Side-chain substitutions in a minibinder against a phosphohistidine phosphatase

The target was a phosphohistidine phosphatase from Bacteroidota: MERTLVMIRHAKSSWANPLQSDFERPLNDRGEHDAPMMGERLMKRNLLPDVIIASTAKRAKQTAKKIAKAVGYDERNIVWHEKLYHCIPSVFEEVLYEVADDAKTVYIVAHNPGITEFVNELSDKFCTDNMPTCGMVGARFEAEQWNEFSRTNKEVFLFDYPKNI

The starting design was a 76-residue minibinder: MLHLTIREEDFATQEGAIVLEAPVRDKRDGIAVARQYLADRNARNVFVDAFPDDDKHFEVHFTAPNGRRKFLFEEI

Backbone model:
């Protein structure tokens, strides 16, 4: 069965409140505009999610909800994982191993630098110096179960971001 | 002249503090100050998130002996 993974970095966040913790930092105006725009690009590509998984940091929650709205995904079904907050790449695999095997397309909304490290591990044919804010990398592979992810030969077919016009 | 404020955030505790304030000429100069500060502390796995469309902010992620942390550059 062909599986699709879309890795998404949260959109641009605000620096307006210096007393606010990093965890509570929200999107800024640019991030508010970029997240629904990038969701629309996913919809135009027919890359609709069976499950959206996201970090619990405020900027990641806001990004995931705006993308969900753009692609017609009910935000009440978003799977929140606290361990995705500034996680290392191995945590992304742990989360994927928990995905139900009837899911074909999965989004993960998370943070740098772990997300950049992880997408650079997907295929020998893809590398980026940085995942931009609200950037996304799509990968495809053949698997009967999500717990096979680490053993699959993956093809990166999408790298897109707000200023990729 | 910009005023660099470096806030260090501990990802495990979500606690942070201002660890350095200095005048800098621009964001590139601020990144250089942050890199030198981390070099003096023997930080590992240094990653600069420069935000090229933002004249006033950058992040530097790194591993300290007691966990992962980041610096935030803020103009005041």
């Amino acid at each position: 069965m062909e599986r699709t993974l879309v890795m998404i970095r949260h959109a641009k966040s605000s620096w307006a409140n210096p007393l606010q913790s990093d965890f509570e930092r929200p999107l800024n105006d640019r991030g508010e505009h970029d997240a629904p725009m990038m969701g629309e690009r996913l919809m135009k590509r027919n890359l609709l999610p069976d499950v959206i998984i996201a970090s619990t940091a405020k900027r990641a929650k806001q990004t995931a909800k705006k993308i969900a709205k753009a692609v017609g995904y009910d935000e009440r079904n978003i799977v929140w994982h606290e361990k995705l907050y500034h996680c290392i790449p191995s945590v992304f695999e742990e989360v994927l191993y928990e995905v139900a095997d009837d899911a074909k397309t999965v989004y993960i909304v998370a943070h740098n630098p772990g997300i950049t490290e992880f997408v650079n591990e997907l295929s020998d044919k893809f590398c980026t110096d940085n995942m931009p804010t609200c950037g996304m990398v799509g990968a495809r592979f053949e698997a009967e179960q999500w717990n096979e992810f680490s053993r699959t030969n993956k093809e990166v077919f999408l790298f897109d971001y707000p200023k990729n016009i | 002249m910009l005023h660099l404020t470096i806030r260090e955030e501990d990802f495990a505790t979500q606690e942070g503090a201002i660890v350095l304030e200095a005048p800098v000429r621009d964001k590139r100069d601020g990144i250089a100050v942050a890199r030198q500060y981390l070099a003096d502390r023997n930080a590992r796995n240094v990653f600069v998130d420069a935000f090229p469309d933002d004249d006033k902010h950058f992040e530097v992620h790194f591993t300290a002996p007691n966990g992962r942390r980041k610096f935030l550059f803020e103009e005041i």

The site consisted largely of target loops and offered basic side chains (R9, K12, R25, R30, K163), rings to pack against (W15, F23, Y85, H86, P113) and the acidic D22. The binder met it with its strands and their connecting loops. Each design below was made from the best one so far, the incumbent, and compared with it. All structures and outcomes were computed, and none was measured.

The first design carried R68L, and predicted binding was weaker. The binder's R68, on strand 5, had no lasting contact with the target, and the leucine variant could not be placed reliably, so the contacts did not explain the loss. The starting design remained the incumbent.

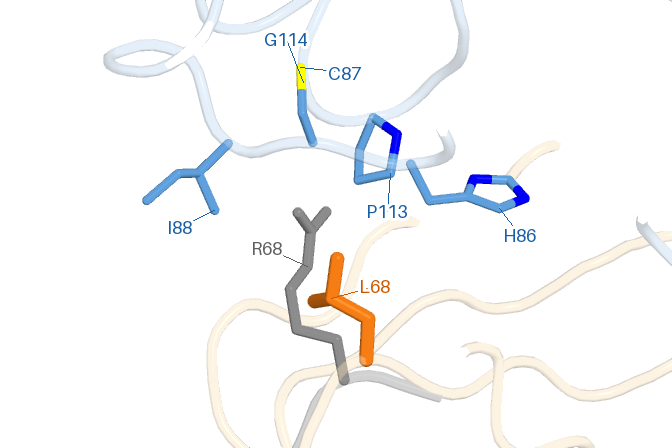
R68L is shown near target H86, I88 and P113, with the old side chain gray, the new one orange and target residues blue. These views use one predicted model apiece and draw its polar contacts as dashes; a bond that most other predictions lack is treated as absent in the text.

With F51D, in a binder loop, predicted affinity rose. The phenylalanine had only grazed target R9, K12, W15 and T133, whereas the aspartate formed salt bridges with target K12 and R30. A carboxylate probably suited this basic patch better than a loosely seated ring. Nearby, binder F47 gained packing against target T116, as did binder D49 against target N112. F51D was carried forward.

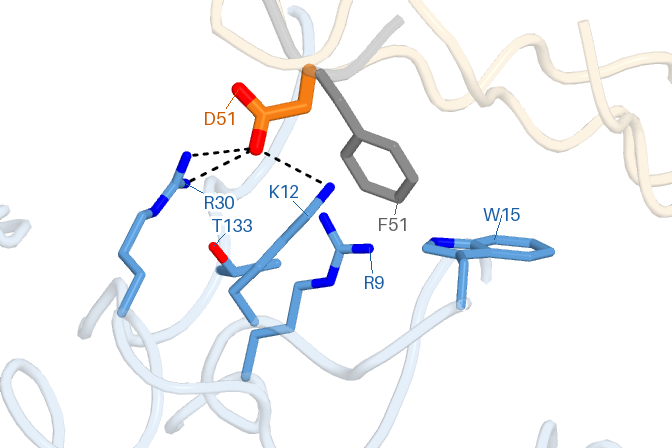
F51D is shown with target R9, K12, W15, R30 and T133.

D51L, at the same position, was predicted to be deleterious. Leucine rested against target K12, P132 and T133 but could form no salt bridges. Although binder D53 picked up a bridge to target R30, nonpolar contact was apparently a poor trade for the charge at position 51. The aspartate stayed.

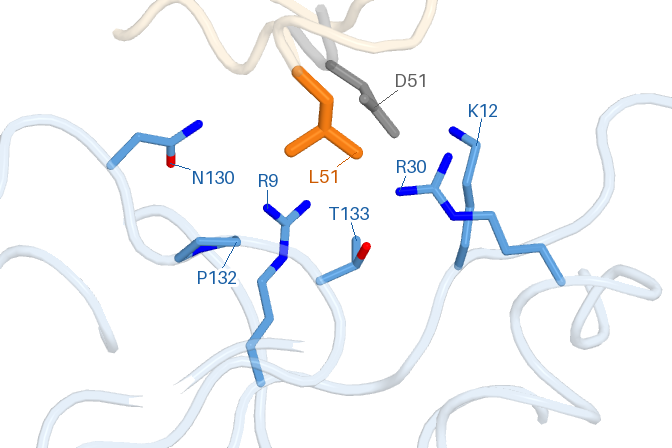
D51L is shown with target K12, R30, P132 and T133.

Q14W, on strand 2, was predicted to be neutral. The binder's glutamine already lay against target F23, and tryptophan reached target Y85 as well. Touching more of the target brought no evident advantage, and the incumbent stood.

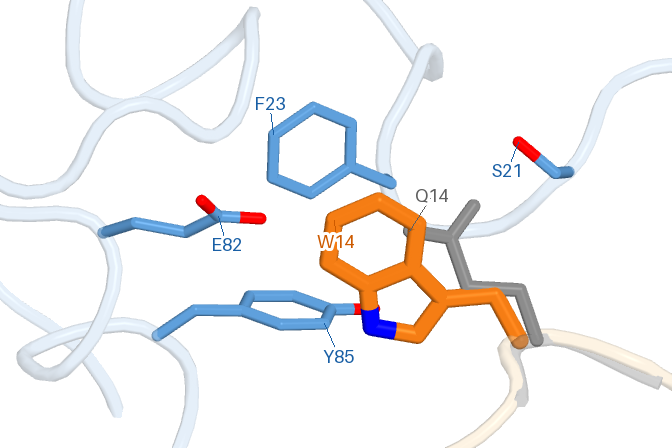
Q14W is shown with target S21, F23, E82 and Y85.

The next design combined two loop substitutions, F11N+D51T, and predicted affinity fell sharply. In the incumbent, binder F11 leaned on target H86, while binder D51 paired with target K12 and R30. The variant had no trustworthy placement from which to read new contacts. Losing the ring, the charge or both could have been responsible, and neither substitution was kept.

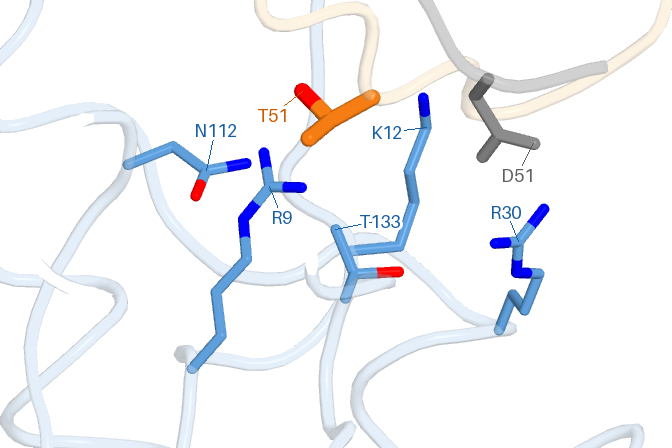
D51T is shown with target R9, K12 and R30, the variant laid onto the earlier design's pose.

F47L, on strand 3, was expected to reduce affinity greatly. The binder's phenylalanine had spanned target N112, P113 and T116, but leucine reached only P113. The binder shifted, bringing its R68 against target I88, while its D49, F71 and F73 lost their packing on target N112, D22 and W15, respectively. The broad ring may therefore have helped seat the whole sheet. F47 was retained.

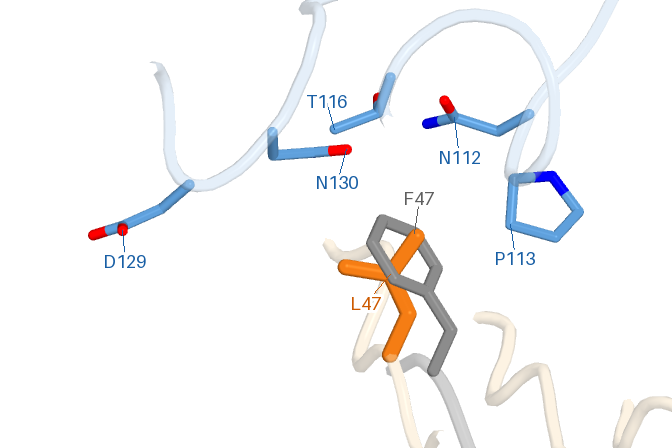
F47L is shown with target N112, P113 and T116.

For Q14N+R69Y, predicted affinity decreased. Asparagine at binder position 14 preserved the contact with target F23. On strand 5, binder R69 had skimmed target H86, C87, I88 and P113, and tyrosine skimmed only H86. These small differences did not clearly account for the result or assign it to either substitution, and the pair was dropped.

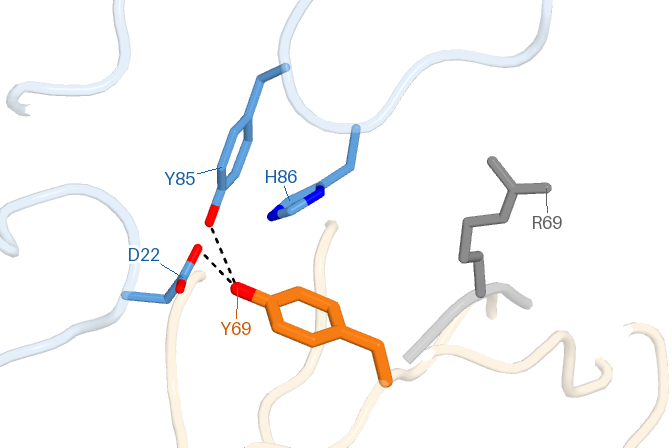
R69Y is shown with target D22, Y85 and H86, the old binder laid onto the new pose.

R69N alone left predicted binding about the same. The asparagine made no consistent contact with the target, and binder D49 lost a hydrogen bond to target N130. The arginine's glancing contacts thus seemed to matter little in this background, though that did not establish whether tyrosine had been harmless. The incumbent kept R69.

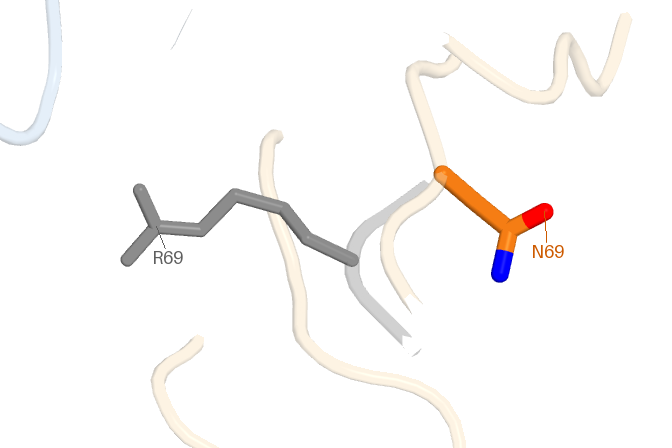
R69N is shown with the old binder laid onto the new pose and no target residue near enough to draw.

Back on strand 2, Q14H was predicted to be neutral. Histidine touched target S21 and Y85 in addition to F23, and binder E9 no longer sat near the like charge of target D22. As with tryptophan, a ring here widened the contact without apparent benefit, so glutamine stayed.

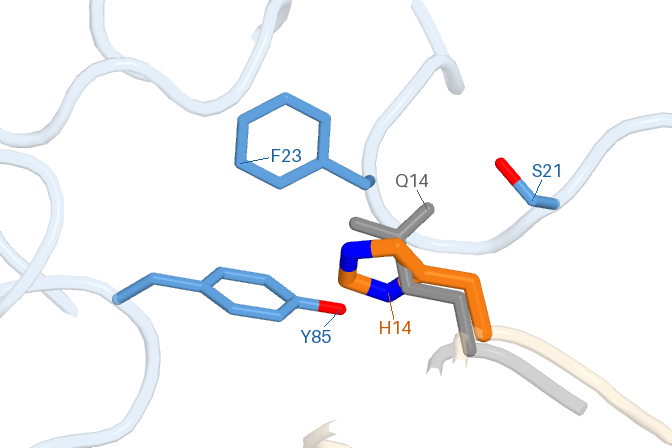
Q14H is shown with target S21, F23 and Y85.

With A22F+H57E, predicted binding was weaker. Binder position 22, on strand 2, did not engage the target as either residue. On strand 4, binder H57 had packed against target W15, whereas glutamate only brushed target S13 and W15. The binder moved: its R7 reached target W15 and the P18 backbone, but its E59 and F71 lost packing on target W15 and D22, respectively. Removing a ring from beside the tryptophan was a plausible cause, although A22F could not be excluded. Both were discarded.

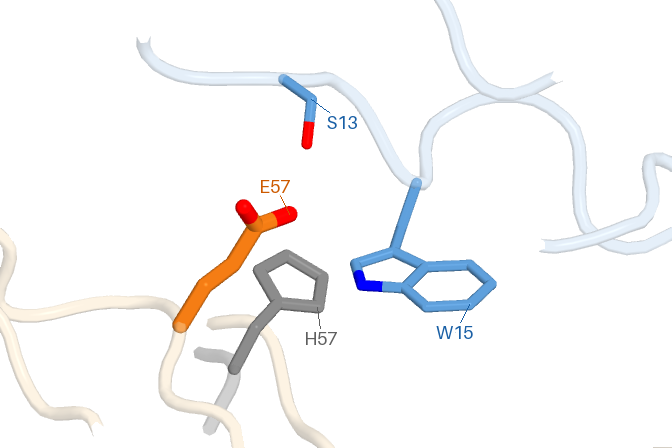
H57E is shown with target S13 and W15.

F73L, on strand 5, was expected to enhance affinity. Leucine lay against target W15, as phenylalanine had, and the differences appeared elsewhere. Binder E9, H61 and F71 gained packing on target S21, H86 and Y85, respectively, and E9 escaped the like charge of target D22. Against that, binder F47 lost contact with target T116, and binder D49 lost its hydrogen bond to target N130. The smaller side chain perhaps let its neighbors settle more favorably. F73L joined F51D in the incumbent.

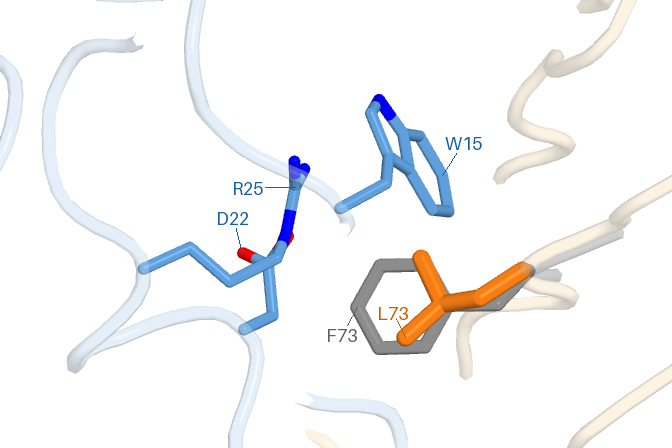
F73L is shown with target W15, D22 and R25.

With F11L+E74I, predicted affinity increased. Leucine in the binder loop maintained the packing on target Y85 and H86, while binder position 74, on strand 5, remained at the fringe of target W15. Target Y85 gained contact with binder Q14 and lost it with binder F71. The contacts offered no clear explanation, and neither substitution was tested alone, so the credit belonged to the pair. Both were carried forward.

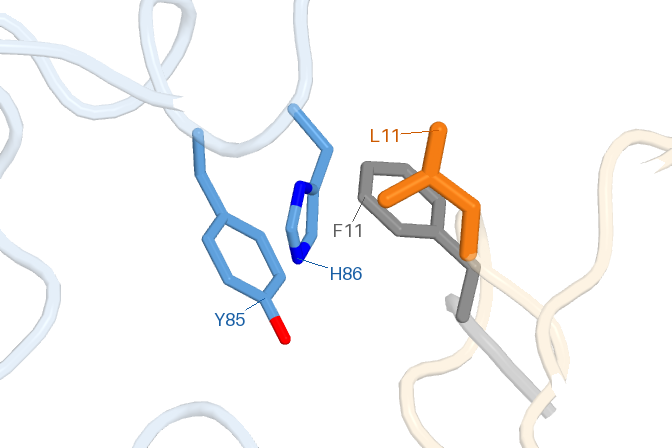
F11L is shown with target Y85 and H86.

D54Q+H61S made predicted binding much weaker. In its loop, binder D54 had formed a salt bridge with target K12, which the neutral glutamine hardly reached. On strand 4, binder H61 had packed against target H86 and P113, and the short serine kept only a faint contact with P113. The bridge from binder D51 to target R30 also disappeared, along with the contact of binder Q14 with target Y85 and a hydrogen bond from binder R69 to the target H86 backbone. Charge pairing and packing suffered together, so their shares could not be separated. The incumbent was unchanged.

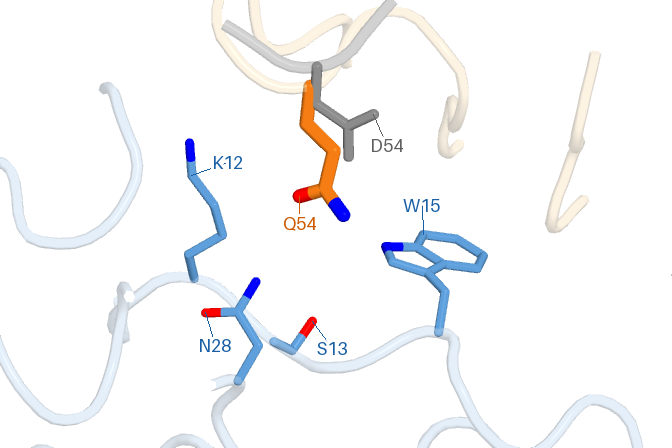
D54Q is shown with target K12, S13, W15 and N28.

F71L, on strand 5, left predicted affinity essentially level. The binder's phenylalanine had touched target D22 and H86, and leucine kept only D22. Binder L73 gained contact with target R25, while binder R69 lost its hydrogen bond to the target backbone. The ring seemed dispensable, but the substitution offered no gain and was not adopted.

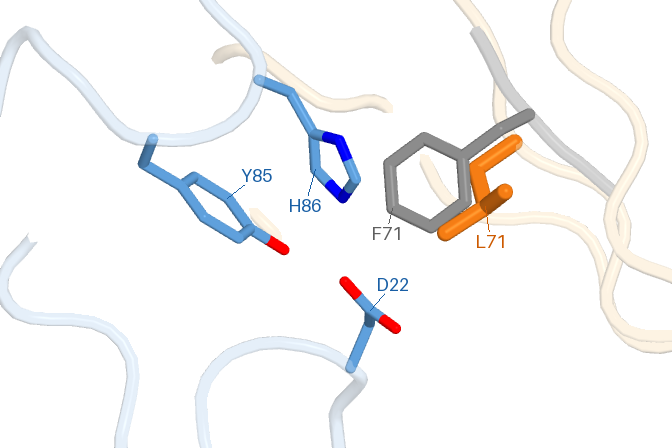
F71L is shown with target D22, Y85 and H86.

F47Q was predicted to be strongly deleterious. In this incumbent, binder F47 covered target N112, P113 and T116. Glutamine held on to P113 and added a hydrogen bond to target E117, but gave up the other packing. Nonpolar leucine and polar glutamine had now both fared badly, suggesting that the size and flat shape of the ring mattered. Phenylalanine stayed.

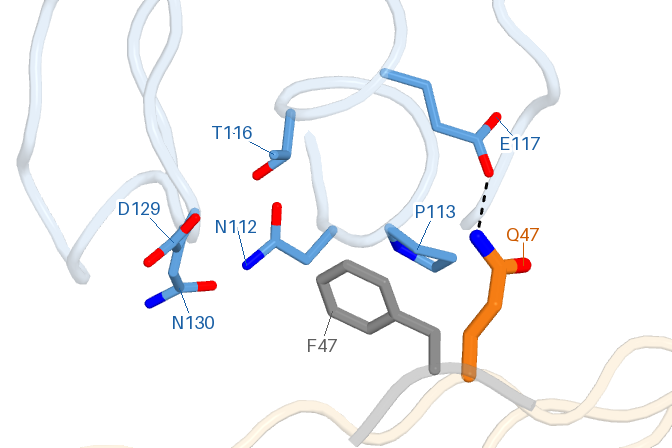
F47Q is shown with target N112, P113, T116 and E117.

The best design overall carried F11L+F51D+F73L+E74I, with a confidently modelled interface and much stronger predicted binding than the start: MLHLTIREEDLATQEGAIVLEAPVRDKRDGIAVARQYLADRNARNVFVDADPDDDKHFEVHFTAPNGRRKFLLIEI

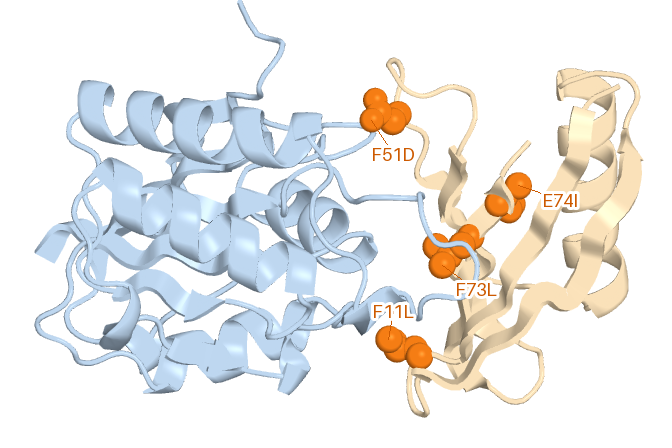
The whole final complex is shown with the target pale blue, the binder pale orange and the side chains that differ from the start as orange spheres.

Taken together, the predictions favored a binder that presented acidic side chains to the target's basic patch. The clearest case was aspartate at binder position 51, facing target K12 and R30, where it outperformed phenylalanine and leucine. Binder D49, D53, D54 and E59 paired with target R9, K163, K12 and R25, respectively, although none was varied alone.

For packing, the predictions favored phenylalanine at binder position 47, over target N112, P113 and T116, and leucine at binder position 73, against target W15. Binder L11, beside target Y85 and H86, was favored together with I74. The binder's H57 and H61 looked worth preserving, on the evidence of paired substitutions only, and its R68 was preferred to leucine for reasons the contacts did not reveal. Binder positions 14, 69 and 71 tolerated the single substitutions tried. The changes to avoid, by these predictions, were removing negative charge opposite target K12 and R30 and shrinking the binder's ring at position 47.